Reading a nanobody interface on ribosomal protein uL22

The nanobody covers a patch of helices, loops and strands on large ribosomal subunit protein uL22 from the Parcubacteria group. Here leucines and alanines form a nonpolar surface, flanked by positively charged lysines and arginines.

Target sequence: MEFKAKIMNLRASPRKLKLVADLVRGKKLAEALQQLDASLLALAQPVVKLLRSAEANAKNNHKFGEGVLWVSKIEVGQGPVLKRWRPAARGSAHPIRRPMAHLKLELSDINPKSKTKVATKK

Starting nanobody: QLQLVESGGGLVQAGGSMRLSCAASGFVEIEMMGWHRQAPGKQRELVAKIVDGDAYYDDSVKGRFTISRDNTKNTVYLQMNSLKVEDTAVYYCAALPSDSEDNNPYWGQGTQVTVSS

All structures and outcomes described here are computed predictions, untested in the laboratory. Numbering runs sequentially along each chain, without an antibody scheme, and CDR1, CDR2 and CDR3 are the binder's variable loops. Each mutant is made from, and compared with, the best design so far, initially the starting nanobody.

Q: In CDR3, the backbone of binder Pro97 hydrogen-bonds to target Lys16. Does glutamine in place of Pro97 confer improved recognition of the target?

A: No, predicted recognition worsens greatly, and the mutant has no reliable placement on the target. Proline's ring restricts the backbone, so it probably holds this loop in a shape suited to target Lys16.

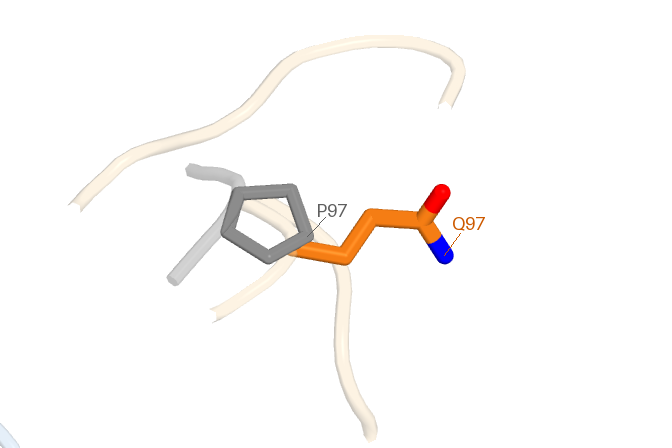
Glutamine (orange) in place of binder Pro97 (gray), with no target residue, blue in other close-ups, near enough to be drawn. Each close-up shows one of several predicted models, with close polar atoms joined by dashes; the description keeps to bonds found in a majority of the models.

Q: In CDR2, binder Asp52 rests against target Leu10 and Arg11 and hydrogen-bonds to the latter's backbone. Classify the effect of proline in place of Asp52 on predicted affinity: enhancing, neutral, or detrimental?

A: Strongly detrimental, with the modelled binding position left uncertain. Proline lacks a backbone amide hydrogen and permits few conformations, so it may distort this turn.

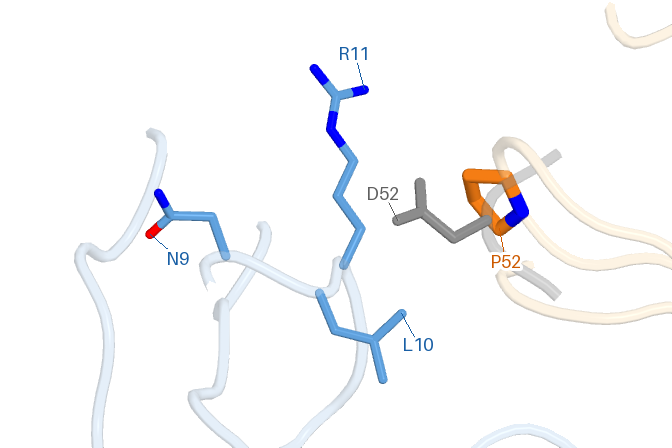
Proline in place of binder Asp52, overlaid on the earlier pose beside target Asn9, Leu10 and Arg11.

Q: Binder Asp102, in CDR3, only grazes target Lys16. Does binding survive intact with isoleucine in place of Asp102?

A: No, predicted binding weakens sharply, and no dependable complex emerges. So faint a contact does not explain the loss. Aspartate may support the loop's shape or complement the target's positive charge.

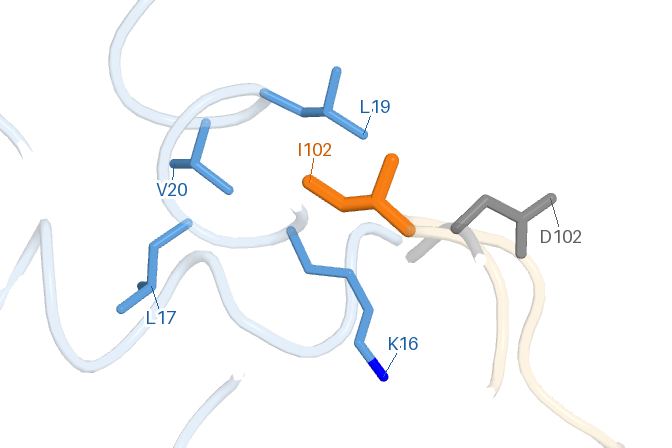
Isoleucine in place of binder Asp102, overlaid on the earlier pose near target Lys16, Leu19 and Val20.

Q: Binder Asn103, in CDR3, hydrogen-bonds to the backbone of target Lys16, Ala42 and Leu43, and nestles against Lys16, Leu41 and Leu43. Does tryptophan in place of Asn103 improve recognition?

A: No, computed recognition is far worse, with no trustworthy bound arrangement. A small amide can reach backbone groups in a tight space, where a bulky double ring probably cannot fit.

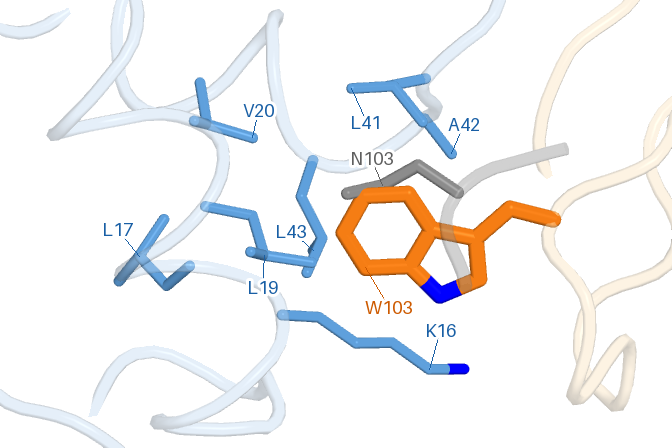
Tryptophan in place of binder Asn103, among target Lys16, Leu41, Ala42 and Leu43.

Q: The binder's Lys49, in CDR2, hydrogen-bonds to the backbone of target Leu41 and Ala42 and lies against Gln45. Is valine in place of Lys49 enhancing, neutral, or detrimental to affinity?

A: Detrimental, by a large predicted margin, and the binder's position becomes unclear. Valine's short side chain donates no hydrogen bonds, which likely leaves those target carbonyls without a partner.

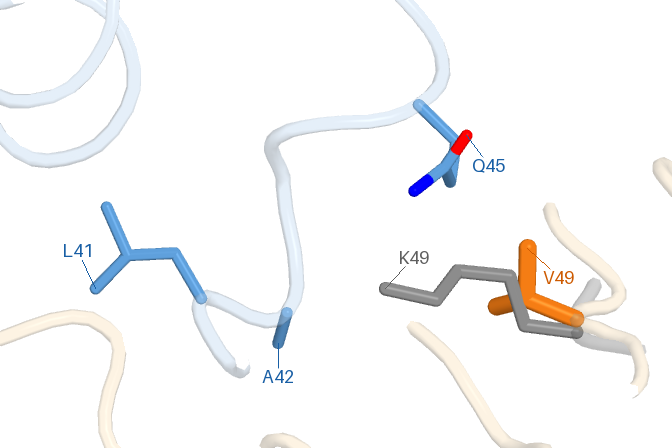
Valine in place of binder Lys49, overlaid on the earlier pose by target Leu41, Ala42 and Gln45.

Q: Binder Leu96, in CDR3, sits against target Lys16, Ala42 and Leu43. Does binding survive with lysine in place of Leu96?

A: No, it is expected to weaken severely, and the model settles on no convincing complex. The substitution probably forces a positive charge into a largely nonpolar contact, beside the like charge of target Lys16.

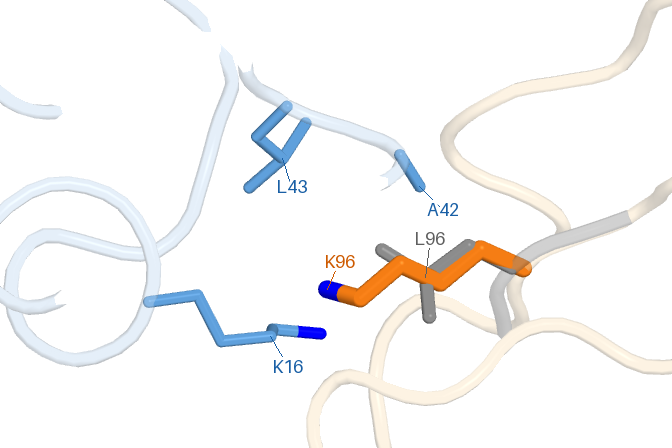
Lysine in place of binder Leu96, overlaid on the earlier pose with target Lys16, Ala42 and Leu43.

Q: Binder Pro105, in CDR3, just brushes target Leu40. Does methionine in place of Pro105 confer improved recognition?

A: No, modelled recognition falls steeply, and new contacts cannot be assigned reliably. The slight original contact offers little explanation, though proline may matter for stiffening the end of the loop.

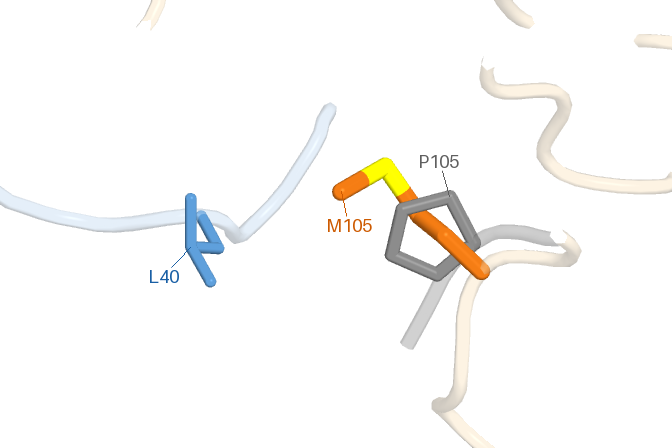
Methionine in place of binder Pro105, next to target Leu40.

Q: Binder Asp54, in CDR2, forms a salt bridge with the target's Lys49. Classify glycine in place of Asp54: enhancing, neutral, or detrimental?

A: Highly detrimental to predicted affinity, with no secure placement of the binder. Glycine removes the polar side chain and loosens the backbone, and either change could contribute.

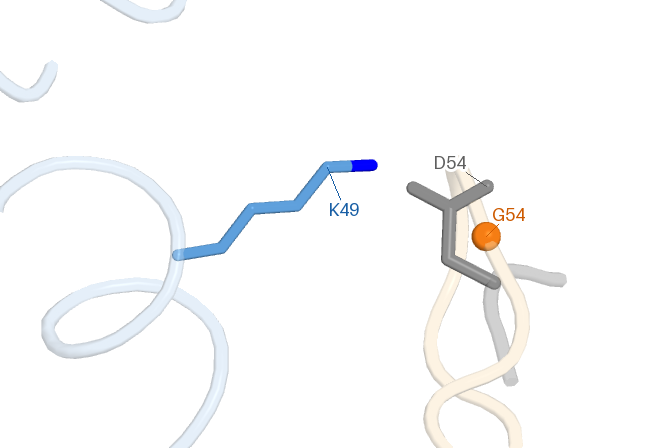
Glycine in place of binder Asp54, facing target Lys49.

Q: Binder Val51, in CDR2, contacts target Leu43 and Pro46. Does binding survive intact with isoleucine in place of Val51?

A: Yes, and predicted binding improves, making this the best design so far. Isoleucine keeps both partners, while binder Glu31 gains contact with target Leu43, and binder Pro105 with target Ala42. The extra carbon likely fills this nonpolar spot more fully while preserving valine's branched shape.

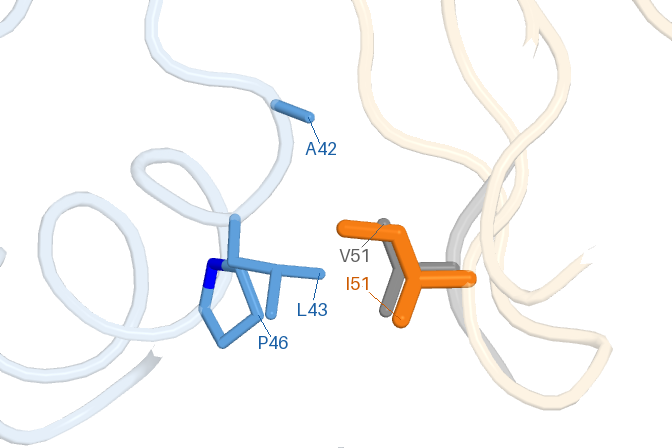
Isoleucine in place of binder Val51, with target Ala42, Leu43 and Pro46.

Q: In the Ile51 design, binder Lys49 still bonds to the backbone of target Leu41 and Ala42 and touches Gln45. Does tryptophan in place of Lys49 improve recognition?

A: No, predicted recognition is much poorer, and the complex is ill defined. Since small and large hydrophobic replacements both fare badly, this site appears to need lysine's slender reach and charged, hydrogen-bonding tip.

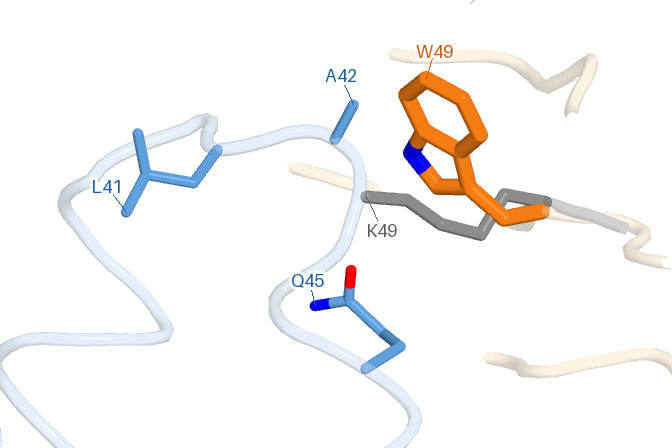
Tryptophan in place of binder Lys49, overlaid on the earlier pose by target Leu41, Ala42 and Gln45.

Q: Binder Asn103 retains its bonds to the backbone of target Lys16, Ala42 and Leu43, and lies against Leu41 and Leu43. With Ile51 present, is tryptophan in place of Asn103 enhancing, neutral, or detrimental?

A: Very detrimental to computed affinity, again without a credible bound arrangement. The gain in CDR2 apparently cannot offset crowding and lost hydrogen bonds in CDR3.

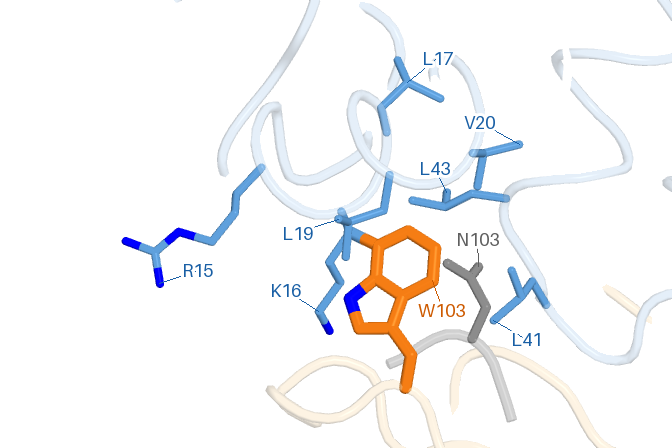
Tryptophan in place of binder Asn103, amid target Arg15, Lys16, Leu41 and Leu43.

Q: Binder Met32, in CDR1, leans on target Ala42. Does binding survive with phenylalanine in place of Met32?

A: No, modelled binding weakens greatly, and the binder cannot be positioned with confidence. Both side chains are nonpolar, so shape is the likely problem: methionine can bend to fit where a rigid ring cannot.

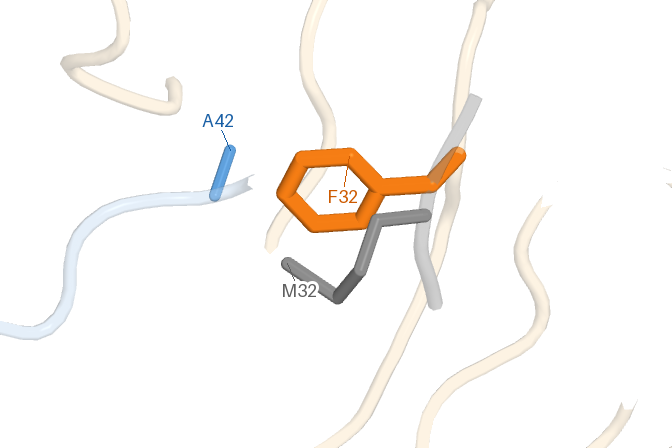
Phenylalanine in place of binder Met32, beside target Ala42.

Q: Binder Ser98, in CDR3, hydrogen-bonds through its backbone to target Lys16. Does tryptophan in place of Ser98 confer improved recognition?

A: Yes, predicted recognition improves greatly, and the substitution is carried forward with Ile51. The backbone bond remains, and tryptophan now lies against target Ala12, Arg98 and Pro99. Its broad ring suits both nonpolar groups and arginine's flat face. That added surface probably outweighs what is lost: binder Glu31 leaves target Ala12, binder Pro105 leaves target Ala42, and binder Asp52 gives up its hydrogen bond to target Arg11.

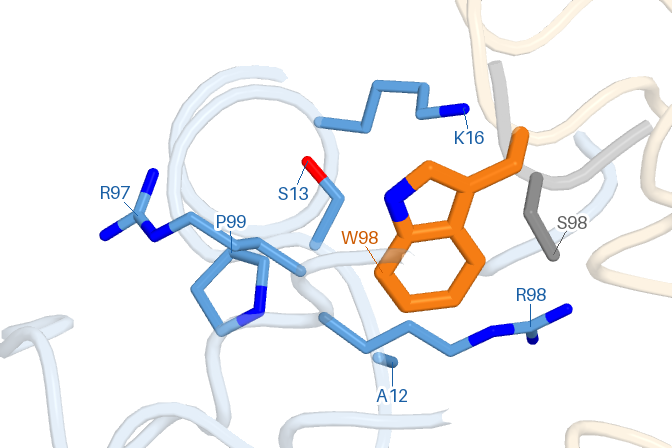
Tryptophan in place of binder Ser98, with target Ala12, Lys16, Arg98 and Pro99.

Q: Binder Asp52 now simply rests against target Arg11. Classify glycine in place of Asp52: enhancing, neutral, or detrimental?

A: Enhancing for predicted affinity, so Gly52 joins Ile51 and Trp98 in the best design so far. Glycine scarcely reaches target Arg11, while the backbone of binder Ser100 gains a hydrogen bond to target Arg15. With its own hydrogen bond already gone, aspartate may be dispensable, and glycine may relax a turn that proline would strain.

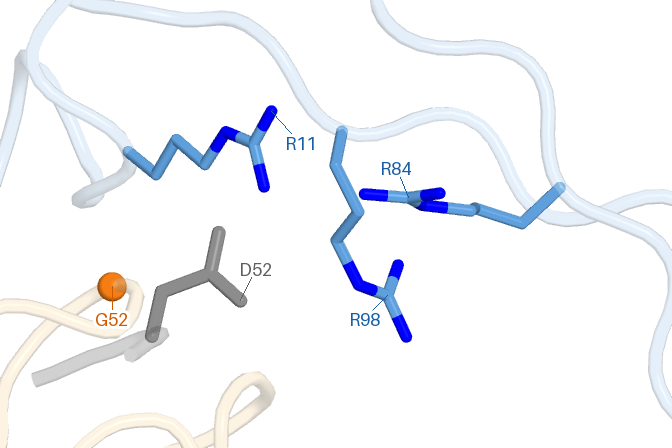
Glycine in place of binder Asp52, near target Arg11, Arg84 and Arg98.

Q: Binder Glu31, in CDR1, forms a salt bridge with target Lys16, hydrogen-bonds to the backbone of Ser13 and touches Leu43. Does binding survive intact with alanine in place of Glu31?

A: No, predicted binding drops steeply, leaving no reliable complex. A methyl group supplies neither the charge nor the hydrogen bond, so an important anchor is probably lost.

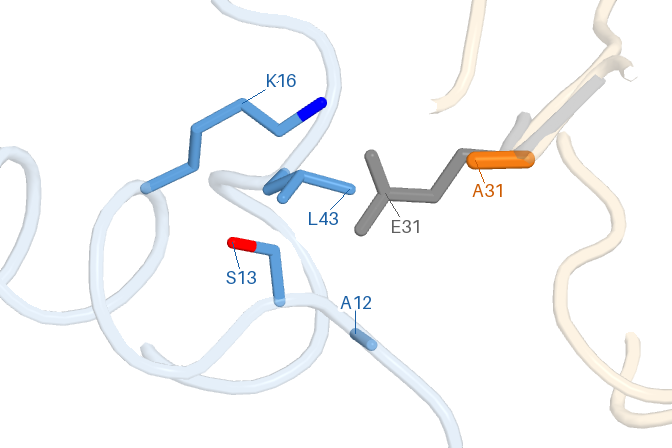
Alanine in place of binder Glu31, overlaid on the earlier pose with target Ser13, Lys16 and Leu43.

Q: Binder Tyr56, in CDR2, lies across target Gln45, Pro46 and Lys49. Does arginine in place of Tyr56 improve recognition?

A: No, computed recognition is far worse. Arginine still touches target Gln45 but loses Pro46 and brings positive charge close to the target's Lys49. Binder Leu46 also leaves target Gln45, and the binder's Lys49 loses hydrogen bonds to target Leu41 and Gln45, although binder Asn103 gains contact with target Lys16. Repulsion and the missing ring likely loosen this side of the interface.

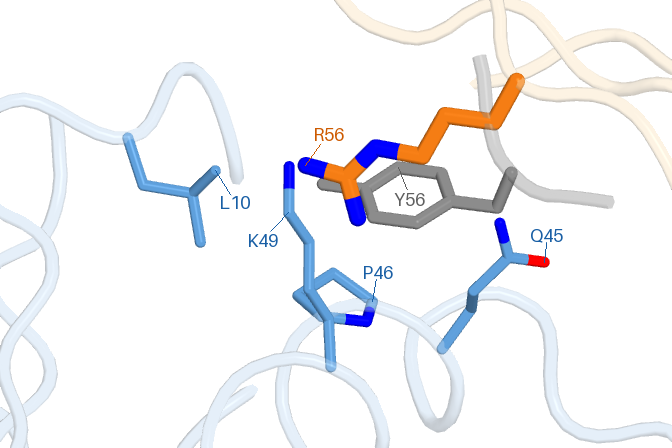
Arginine in place of binder Tyr56, alongside target Gln45, Pro46 and Lys49.

Q: Binder Asp54 now has no salt bridge and only skims target Leu10. Is asparagine in place of Asp54 enhancing, neutral, or detrimental?

A: Neutral: predicted affinity is about the same, and Asp54 stays. Asparagine skims the same leucine, and the backbone of binder Ser100 gains a hydrogen bond to target Lys16. Charge seems unnecessary here in this design. The earlier loss with glycine may reflect a looser backbone, or the salt bridge present at that stage.

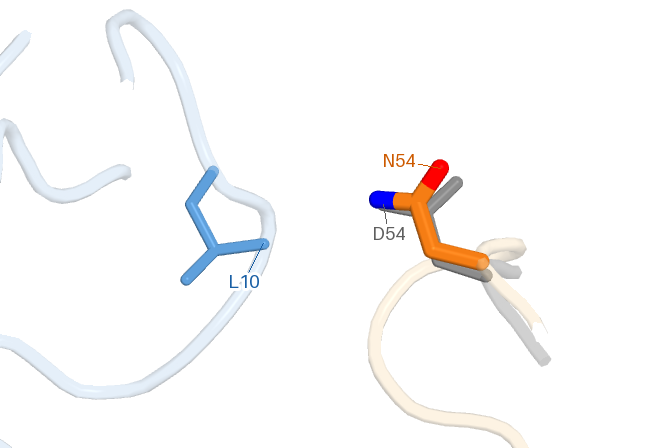
Asparagine in place of binder Asp54, near target Leu10.

Q: Binder Glu31 pairs with target Lys16, bonds to the backbone of Ser13 and contacts Leu43. Does binding survive with tyrosine in place of Glu31?

A: No, it is predicted to weaken drastically, with the bound position unresolved. Neither small alanine nor bulky tyrosine stands in for glutamate, suggesting that the carboxylate itself matters.

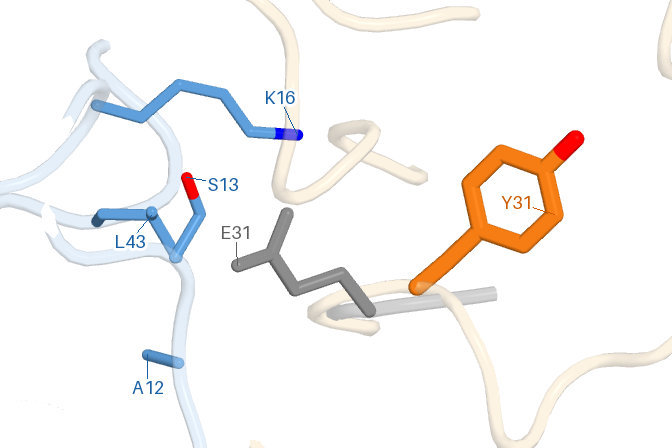
Tyrosine in place of binder Glu31, overlaid on the earlier pose with target Ser13, Lys16 and Leu43.

The best design overall has isoleucine in place of Val51, glycine in place of Asp52 and tryptophan in place of Ser98. It is predicted to bind far better than the starting nanobody, and its interface is modelled with confidence.

Final nanobody: QLQLVESGGGLVQAGGSMRLSCAASGFVEIEMMGWHRQAPGKQRELVAKIIGGDAYYDDSVKGRFTISRDNTKNTVYLQMNSLKVEDTAVYYCAALPWDSEDNNPYWGQGTQVTVSS

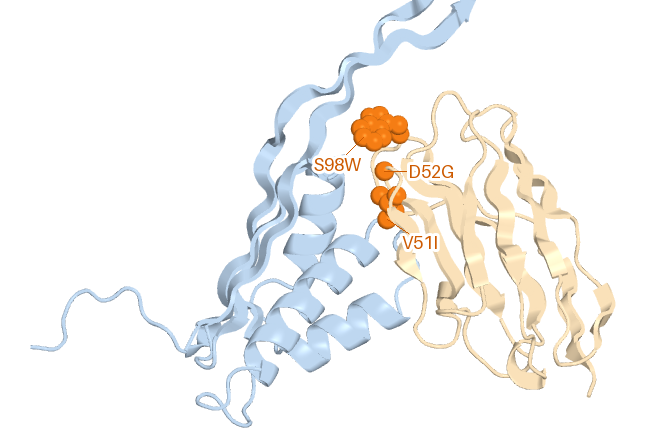
The whole final complex, with the target pale blue, the binder pale orange and side chains that differ from the start as orange spheres.

The predictions favor a binder that surrounds target Lys16 with polar partners: acidic Glu31, the backbone of Pro97 and Trp98, and Ser100. They also favor hydrogen bonds to the target backbone from Leu41 to Leu43, supplied by the binder's compact Asn103 and long Lys49.

Around these anchors, the preferred side chains are nonpolar and closely fitted. Binder Met32, Ile51 and Leu96 cover target Ala42, Leu43 and Pro46. Aromatic rings suit binder position 56, against the target helix bearing Gln45, and position 98, against target Ala12 and Arg98. Loop shape appears to matter too, with the binder doing best with glycine at 52, aspartate or asparagine at 54, aspartate at 102 and prolines at 97 and 105.

In the binder, the predictions argue against positive charge at 56 or 96, near target lysines, and against bulky rings at 31, 32, 49 or 103. They also disfavor trimming Glu31 or Lys49 to small nonpolar side chains, stiffening position 52 with proline, or reducing position 54 to glycine.